Scientist: The target is a winged helix-turn-helix domain-containing protein from Halobacteria: MTATQTDIHLSPTDEAILDEIDAHGRATTTLIARVIDKNEQHVRDRVKRLVEHGVLMTVAPHLYDRPEAARDYLPADEFDD

The starting binder is a nanobody, numbered sequentially: QVQLVESGGGSVQAGGSLRLSCAASGVTDDVIQLGWFRQAPGKQREFVAAIVVRNGNAYYADSVKGRFTITRDNAKNTMYLQMDSLKPEDTAVYYCNAVDNSSPYGLDHYWGQGTQVTVSS

Co-folded model of the target and the binder:
Amino acid sequence: MTATQTDIHLSPTDEAILDEIDAHGRATTTLIARVIDKNEQHVRDRVKRLVEHGVLMTVAPHLYDRPEAARDYLPADEFDD
Amino acid sequence: QVQLVESGGGSVQAGGSLRLSCAASGVTDDVIQLGWFRQAPGKQREFVAAIVVRNGNAYYADSVKGRFTITRDNAKNTMYLQMDSLKPEDTAVYYCNAVDNSSPYGLDHYWGQGTQVTVSS
């Protein structure tokens, strides 16, 4: 029997969290919970797992974003490297 | 308890390079992100770069992308920031950072004491 599956599957709440960040940029769990109309502790718990699995990153205390958000942006002057 | 010690800071002319090191001790399975932040005089501490511990992927602030490279040597519990093409606006105290997922109430940040980087024009 396989091991108990971890929380890496995206719940409807996870998808709502990611959609909010994708649409409006980095956010706190307080803002996200208000926007998606969910309990803040529940959002916090989901965000912690999303960060643990690399779906989100904490980019400052209490502030979260997608890990790819900055990878695709390069200032033009840095292509000379 | 996570303890972080930065080294490698110094003074360099614009266009130059520096390599920062962060020796980490007390790193447990609850540490999920490692990275670098910086703080210039009169400004808030800002994100520079991070590694997601689970998968090793790196993430960079827009202002340093393409110039800075974060790497980790898991065997030595040491993280590095290679800083190339340095600009005067990179002048700051650089802090090593660890993010810990042990608390049920959120993510905890741990900081080193910082190392000064000064880039003169």
């Amino acid at each position: 029997m396989t091991a108990t599956q971890t929380d890496i599957h995206l719940s409807p709440t996870d998808e709502a969290i990611l959609d909010e960040i994708d649409a409006h940029g980095r956010a706190t769990t307080t803002l996200i919970a208000r926007v998606i109309d969910k309990n803040e502790q529940h959002v916090r718990d989901r965000v912690k797992r999303l960060v643990e699995h690399g779906v989100l990153m904490t980019v400052a205390p209490h502030l979260y974003d997608r890990p790819e958000a900055a990878r695709d942006y390069l200032p033009a002057d840095e292509f000379d490297d | 308890q996570v303890q972080l010690v930065e080294s490698g800071g110094g003074s360099v002319q614009a266009g130059g390079s520096l390599r920062l090191s962060c020796a980490a001790s007390g790193v447990t399975d609850d540490v999920i992100q490692l990275g670098w932040f910086r703080q210039a005089p009169g400004k808030q501490r800002e994100f520079v770069a991070a590694i997601v511990v689970r998968n090793g992927n790196a993430y960079y602030a827009d202002s340093v992308k393409g110039r800075f490279t974060i790497t980790r040597d898991n065997a030595k519990n040491t993280m590095y920031l290679q800083m190339d093409s340095l600009k005067p606006e990179d002048t700051a105290v650089y802090y090593c950072n660890a993010v810990d997922n042990s608390s049920p109430y959120g993510l905890d940040h741990y900081w080193g004491q910082g190392t000064q980087v000064t880039v003169s024009s």

Colleague: Every verdict on binding comes from assessing predicted structures, so neither structures nor outcomes are measured.

Scientist: The first design changes I to V at position 32 in CDR1 and L to T at 107 in CDR3. I32 rests against target V51 and E52, and L107 against target K48, V51 and T58. Is this likely to strengthen binding?

Colleague: Yes, likely, and both substitutions carry forward. V32 keeps only E52, while T107 hydrogen-bonds to target Y64 and binder H109 gains target A60. The new hydroxyl may suit Y64, though neither substitution is isolated.

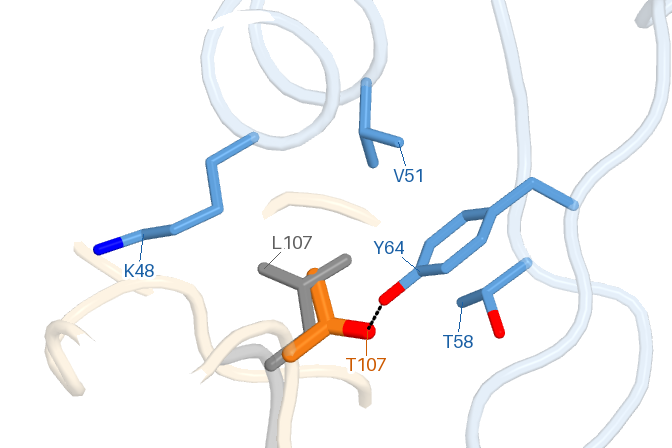
L to T at 107 near target K48, V51, T58 and Y64, with old side chains gray, new orange and target residues blue. Here and below, any dashes link polar atoms that lie close in one sampled model; the text goes by what most predictions agree on, which may be fewer bonds.

Scientist: Binder P104 bonds through its backbone to target Q41, and G106 grazes target K48 and Y64. What happens to affinity with P to S at 104 and G to I at 106?

Colleague: Predicted affinity falls sharply, and no reliable pose emerges. CDR3 may depend on proline's rigidity or glycine's freedom to turn.

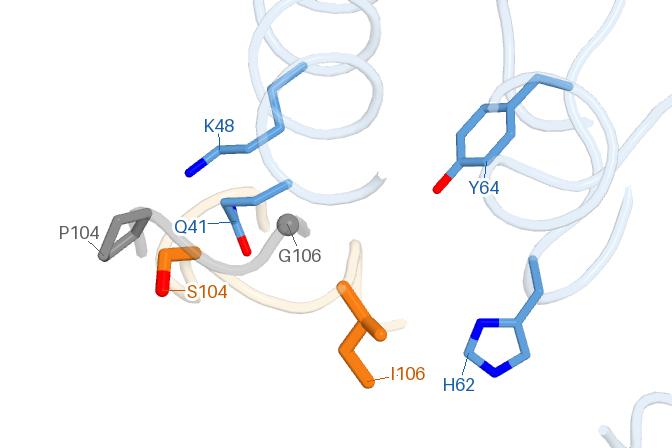
P to S at 104 and G to I at 106, near target Q41, K48 and Y64.

Scientist: Is the binder improved by A to L at 58, a CDR2 position without steady contact, plus G to P at 106, beside target K48 and Y64?

Colleague: It appears not; predicted binding is much worse, with no convincing placement. Proline could forbid a bend that glycine allows, but the leucine may contribute.

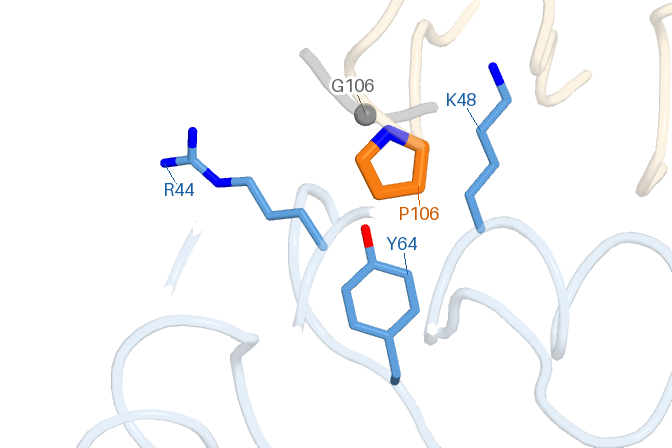
G to P at 106, near target R44, K48 and Y64.

Scientist: Binder Y105 only brushes target R44. Does Y to S at 105 hurt or help?

Colleague: It helps in the prediction, giving the best design so far. Serine also just brushes R44, but binder T107 now packs against target Y64. Shedding an underused ring may let CDR3 settle closer.

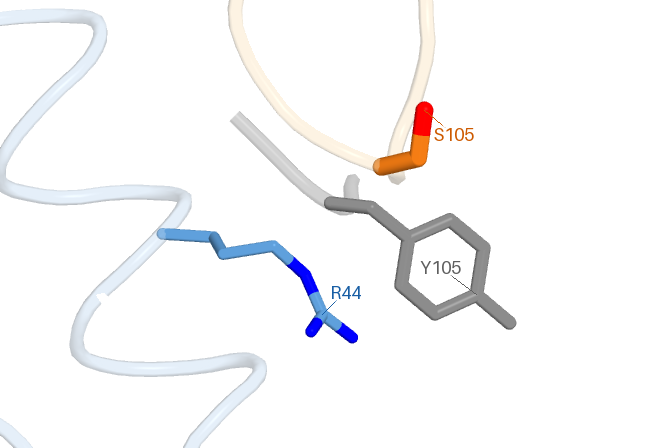
Y to S at 105 near target R44, with the old binder overlaid on the new pose.

Scientist: Binder T107 hydrogen-bonds to and packs against target Y64. H109 hydrogen-bonds to target T58 and packs against it and A60. Are T to L at 107 and H to N at 109 likely to strengthen binding?

Colleague: No, they probably weaken it greatly. L107 contacts target K48, V51 and Y64, while N109 merely skims target T58, P61 and H62. Both positions lose their hydrogen bonds, which greasy contact apparently cannot replace.

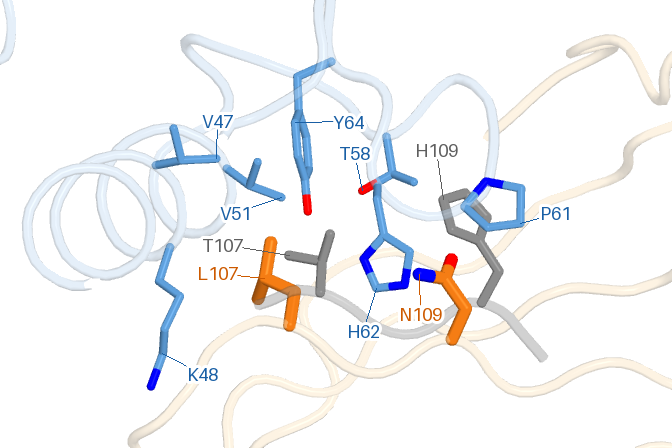
T to L at 107 and H to N at 109, near target K48, V51, T58 and Y64.

Scientist: Binder V99 leans on target T58, and S105 grazes target R44. How does affinity respond to V to T at 99 and S to Y at 105?

Colleague: It is predicted to drop steeply, leaving no trustworthy pose. Tyrosine was less favorable earlier but still allowed docking, so polarity at 99 may add to the damage.

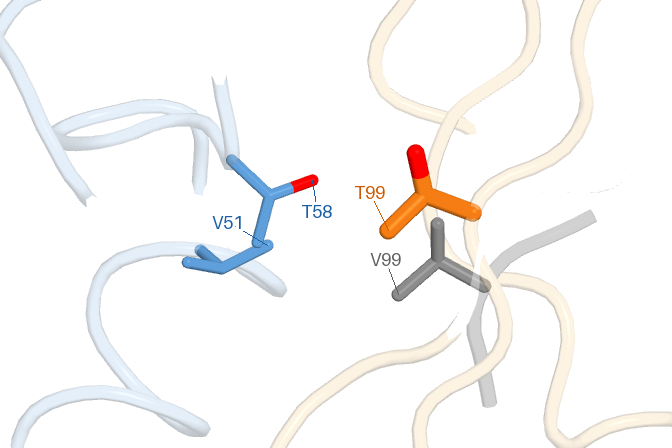
V to T at 99, near target V51 and T58.

Scientist: Binder N101 packs against target K48 and makes a backbone hydrogen bond to it. Does N to R at 101 improve the binder?

Colleague: Apparently not; modelled binding worsens greatly, and docking becomes uncertain. Arginine may be too long here, and its charge could repel the lysine.

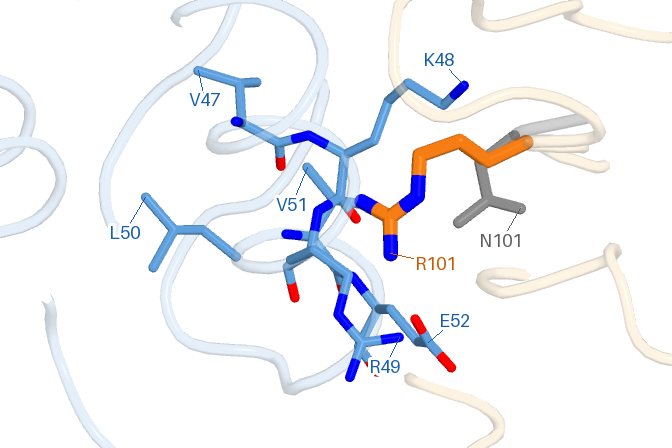
N to R at 101 near target K48 and E52, overlaid on the earlier pose.

Scientist: Binder N101 and S103 both make backbone bonds to target K48. Do N to Y at 101 and S to N at 103 hurt or help?

Colleague: They are predicted to hurt badly, with no dependable pose. Both add bulk, which might displace the backbone around K48.

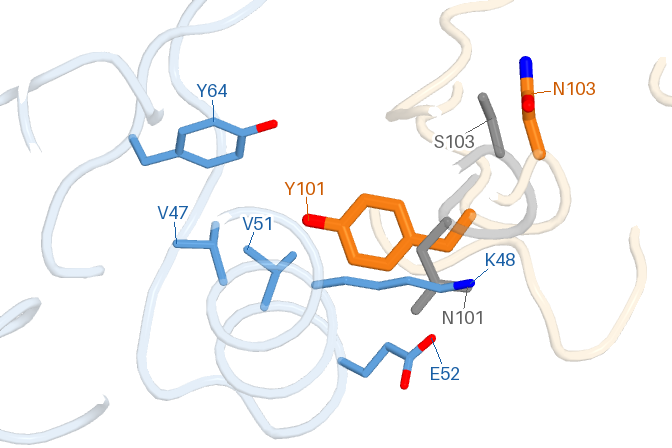
N to Y at 101 and S to N at 103, near target K48 and E52.

Scientist: Binder A50, in CDR2, lightly touches target M57, and N101 holds target K48. Are A to V at 50 and N to W at 101 likely to strengthen binding?

Colleague: No, they probably weaken it severely; the complex is unresolved. Crowding at 101 would fit the arginine and tyrosine results, though valine's part is unknown.

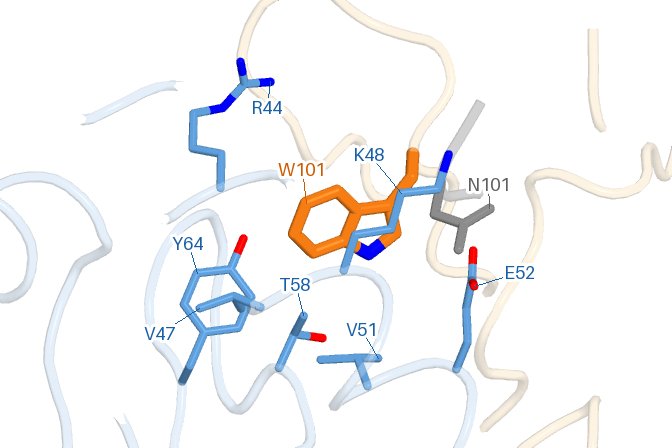
N to W at 101, near target K48, V51 and E52.

Scientist: Binder V32 sits against target E52, and G106 skims target R44, K48 and Y64. What do V to I at 32 and G to T at 106 do to affinity?

Colleague: Computed affinity falls a long way, without a credible pose. The starting binder docks with I32, so I suspect the loss of glycine.

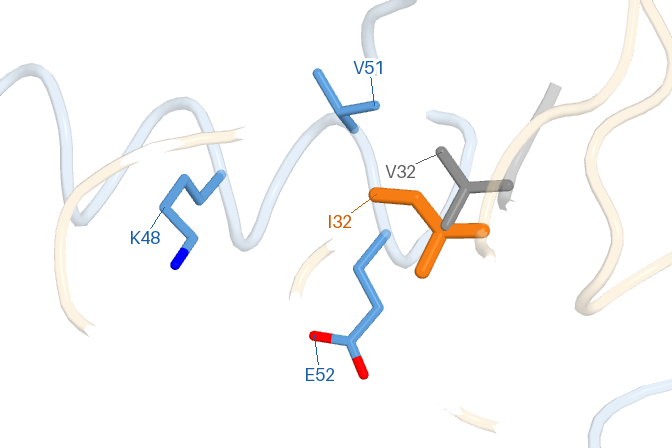
V to I at 32, near target K48, V51 and E52.

Scientist: Is the binder improved by V to E at 99, where valine meets target T58?

Colleague: It appears not; predicted binding deteriorates sharply, and no placement is reliable. Together with the threonine design, this suggests the spot prefers a nonpolar side chain.

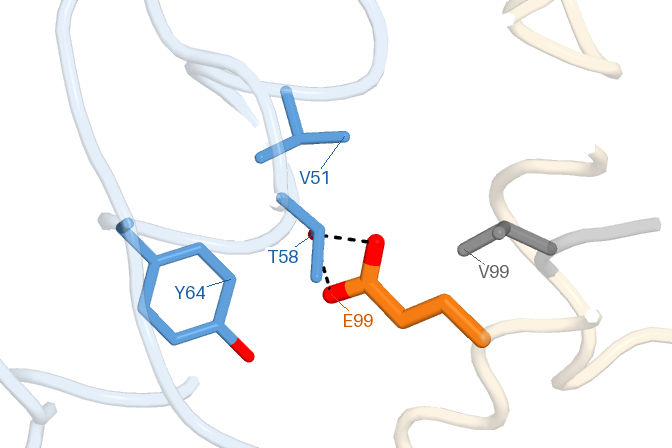
V to E at 99, near target V51, T58 and Y64.

Scientist: Binder R54, in CDR2, packs against and hydrogen-bonds to target H53, while S102 grazes target K48. Do R to F at 54 and S to Y at 102 hurt or help?

Colleague: They hurt greatly in the model, which finds no firm pose. Phenylalanine cannot supply arginine's side-chain bonds, and tyrosine may crowd CDR3.

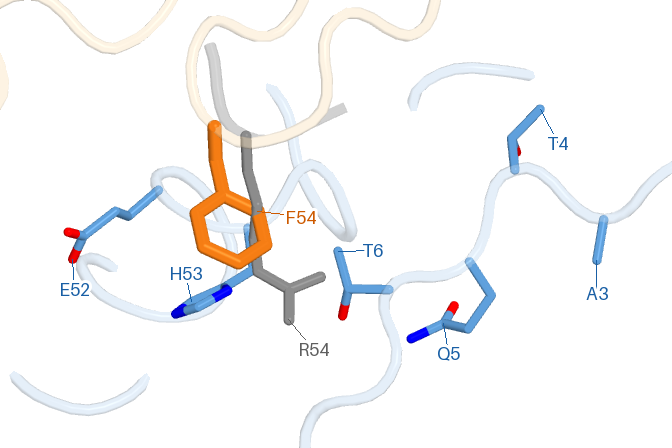
R to F at 54, near target E52 and H53.

Scientist: Binder N101 grips target K48, and T107 bonds to target Y64. Are N to R at 101 and T to K at 107 likely to strengthen binding?

Colleague: No, they probably weaken it greatly, and docking is unclear. The arginine does that alone, so we learn little about lysine.

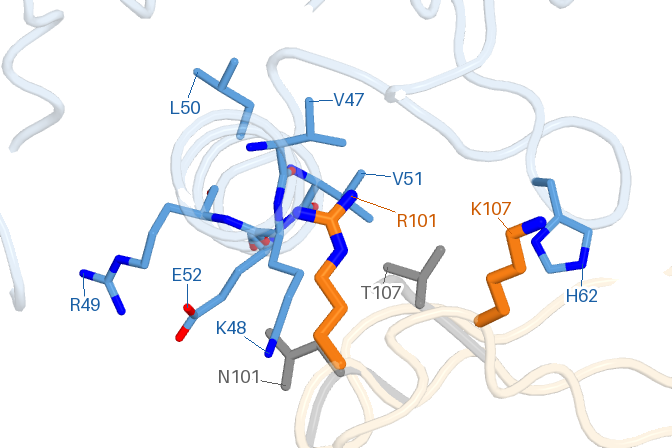
N to R at 101 and T to K at 107, near target K48 and H62, overlaid on the earlier pose.

Scientist: Binder S103 bonds through its backbone to target K48, and P104 likewise to target Q41 and R44. What happens to affinity with S to V at 103 and P to M at 104?

Colleague: Expected affinity plunges, with no convincing complex. Backbone bonds depend on loop shape, which either substitution could disturb.

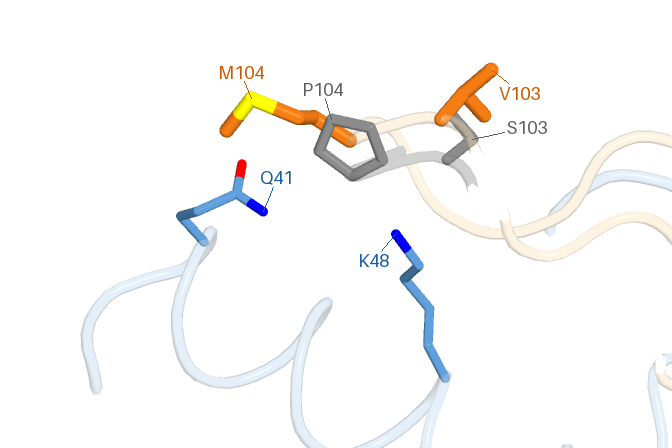
S to V at 103 and P to M at 104, near target Q41 and K48.

Scientist: In CDR2, V52 packs against target G54, and Y59 against target M57 and P67. Is the binder improved by V to A at 52 and Y to G at 59?

Colleague: It appears so, and this becomes the best design so far. Both smaller residues make only slight contact, but the predicted pose shifts. Binder A50 packs against target M57, and binder N55 and N57 hydrogen-bond to the backbone of target H53 and G54, respectively. Less bulk may let CDR2 approach.

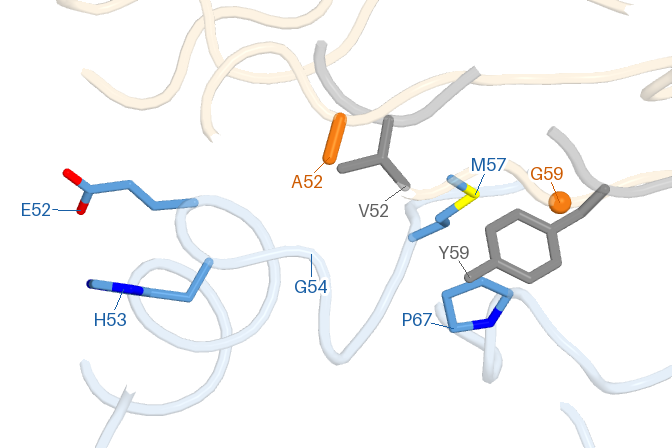
V to A at 52 and Y to G at 59, near target G54, M57 and P67.

Scientist: Binder Q33 lies against target M57 and bonds to target T58's backbone; G59 skims target M57 and P67. Do Q to Y at 33 and G to L at 59 hurt or help?

Colleague: They are predicted to hurt severely, leaving no secure pose. Tyrosine may lose the amide's bond, and leucine may refill useful space.

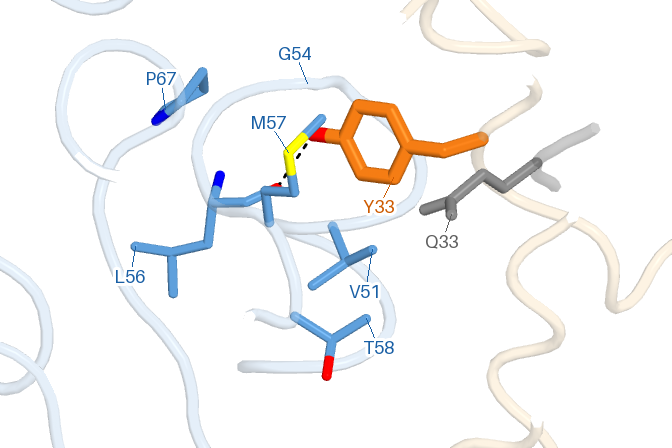
Q to Y at 33, near target M57 and T58.

Scientist: Binder V32 contacts target E52, and S103's backbone bonds to target K48. Are V to P at 32 and S to A at 103 likely to strengthen binding?

Colleague: No, they probably weaken it greatly. P32 contacts target V51 and E52, A103 keeps the bond, and binder N101 gains one to K48's backbone. Binder R54 loses its salt bridge to target E52, which may matter, but the contacts don't fully explain the drop.

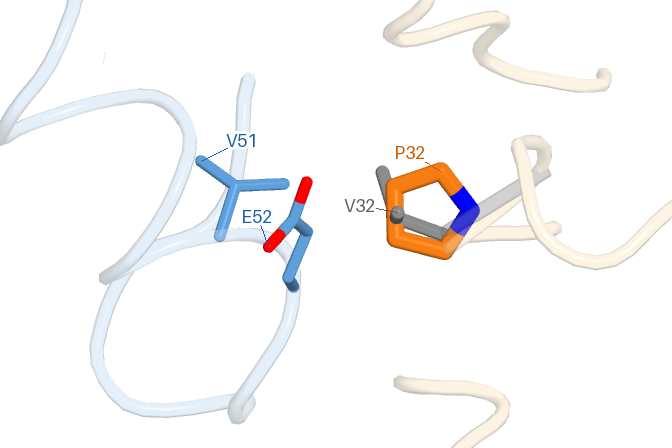
V to P at 32 near target V51 and E52, with the old binder overlaid on the new pose.

Scientist: What happens to affinity with Q to R at 33, where glutamine meets target M57 and T58?

Colleague: Predicted affinity falls steeply, with no reliable docking. Like tyrosine, arginine may be too large to reproduce glutamine's bond to T58's backbone.

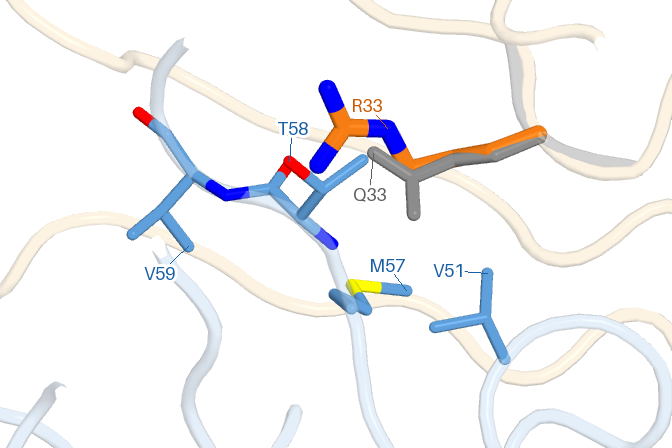
Q to R at 33 near target M57 and T58, overlaid on the earlier pose.

Scientist: Which design is best overall?

Colleague: The one carrying V32, A52, G59, S105 and T107. It is predicted to bind far better than the start, with moderate confidence in its interface: QVQLVESGGGSVQAGGSLRLSCAASGVTDDVVQLGWFRQAPGKQREFVAAIAVRNGNAGYADSVKGRFTITRDNAKNTMYLQMDSLKPEDTAVYYCNAVDNSSPSGTDHYWGQGTQVTVSS

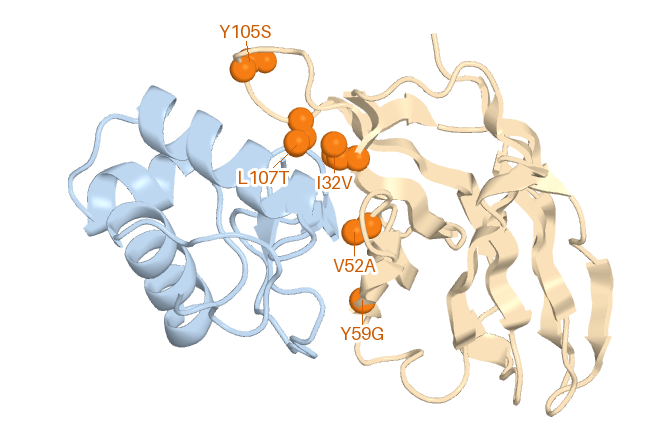
The final complex, target pale blue and binder pale orange, with side chains changed from the start as orange spheres.

Scientist: What does this target want from a binder?

Colleague: Along the target's strands, the predictions favor glutamine at binder 33 for T58's backbone, nonpolar valine at 99, and hydrogen-bonding T107 and H109 for target Y64 and T58. Framework F37 and F47 cover target V59, though neither is varied.

Against the target's helix, they favor keeping binder N101, S103 and P104, whose backbones bond to target K48 and Q41, with glycine at 106. Binder R54 supplies salt bridges to target D7 and E52 and a hydrogen bond to H53.

They also favor small residues at binder 52, 59 and 105. They disfavor bulk at 33 and 101, polarity at 99, and disturbing the CDR3 turn, though much of that evidence comes from paired substitutions.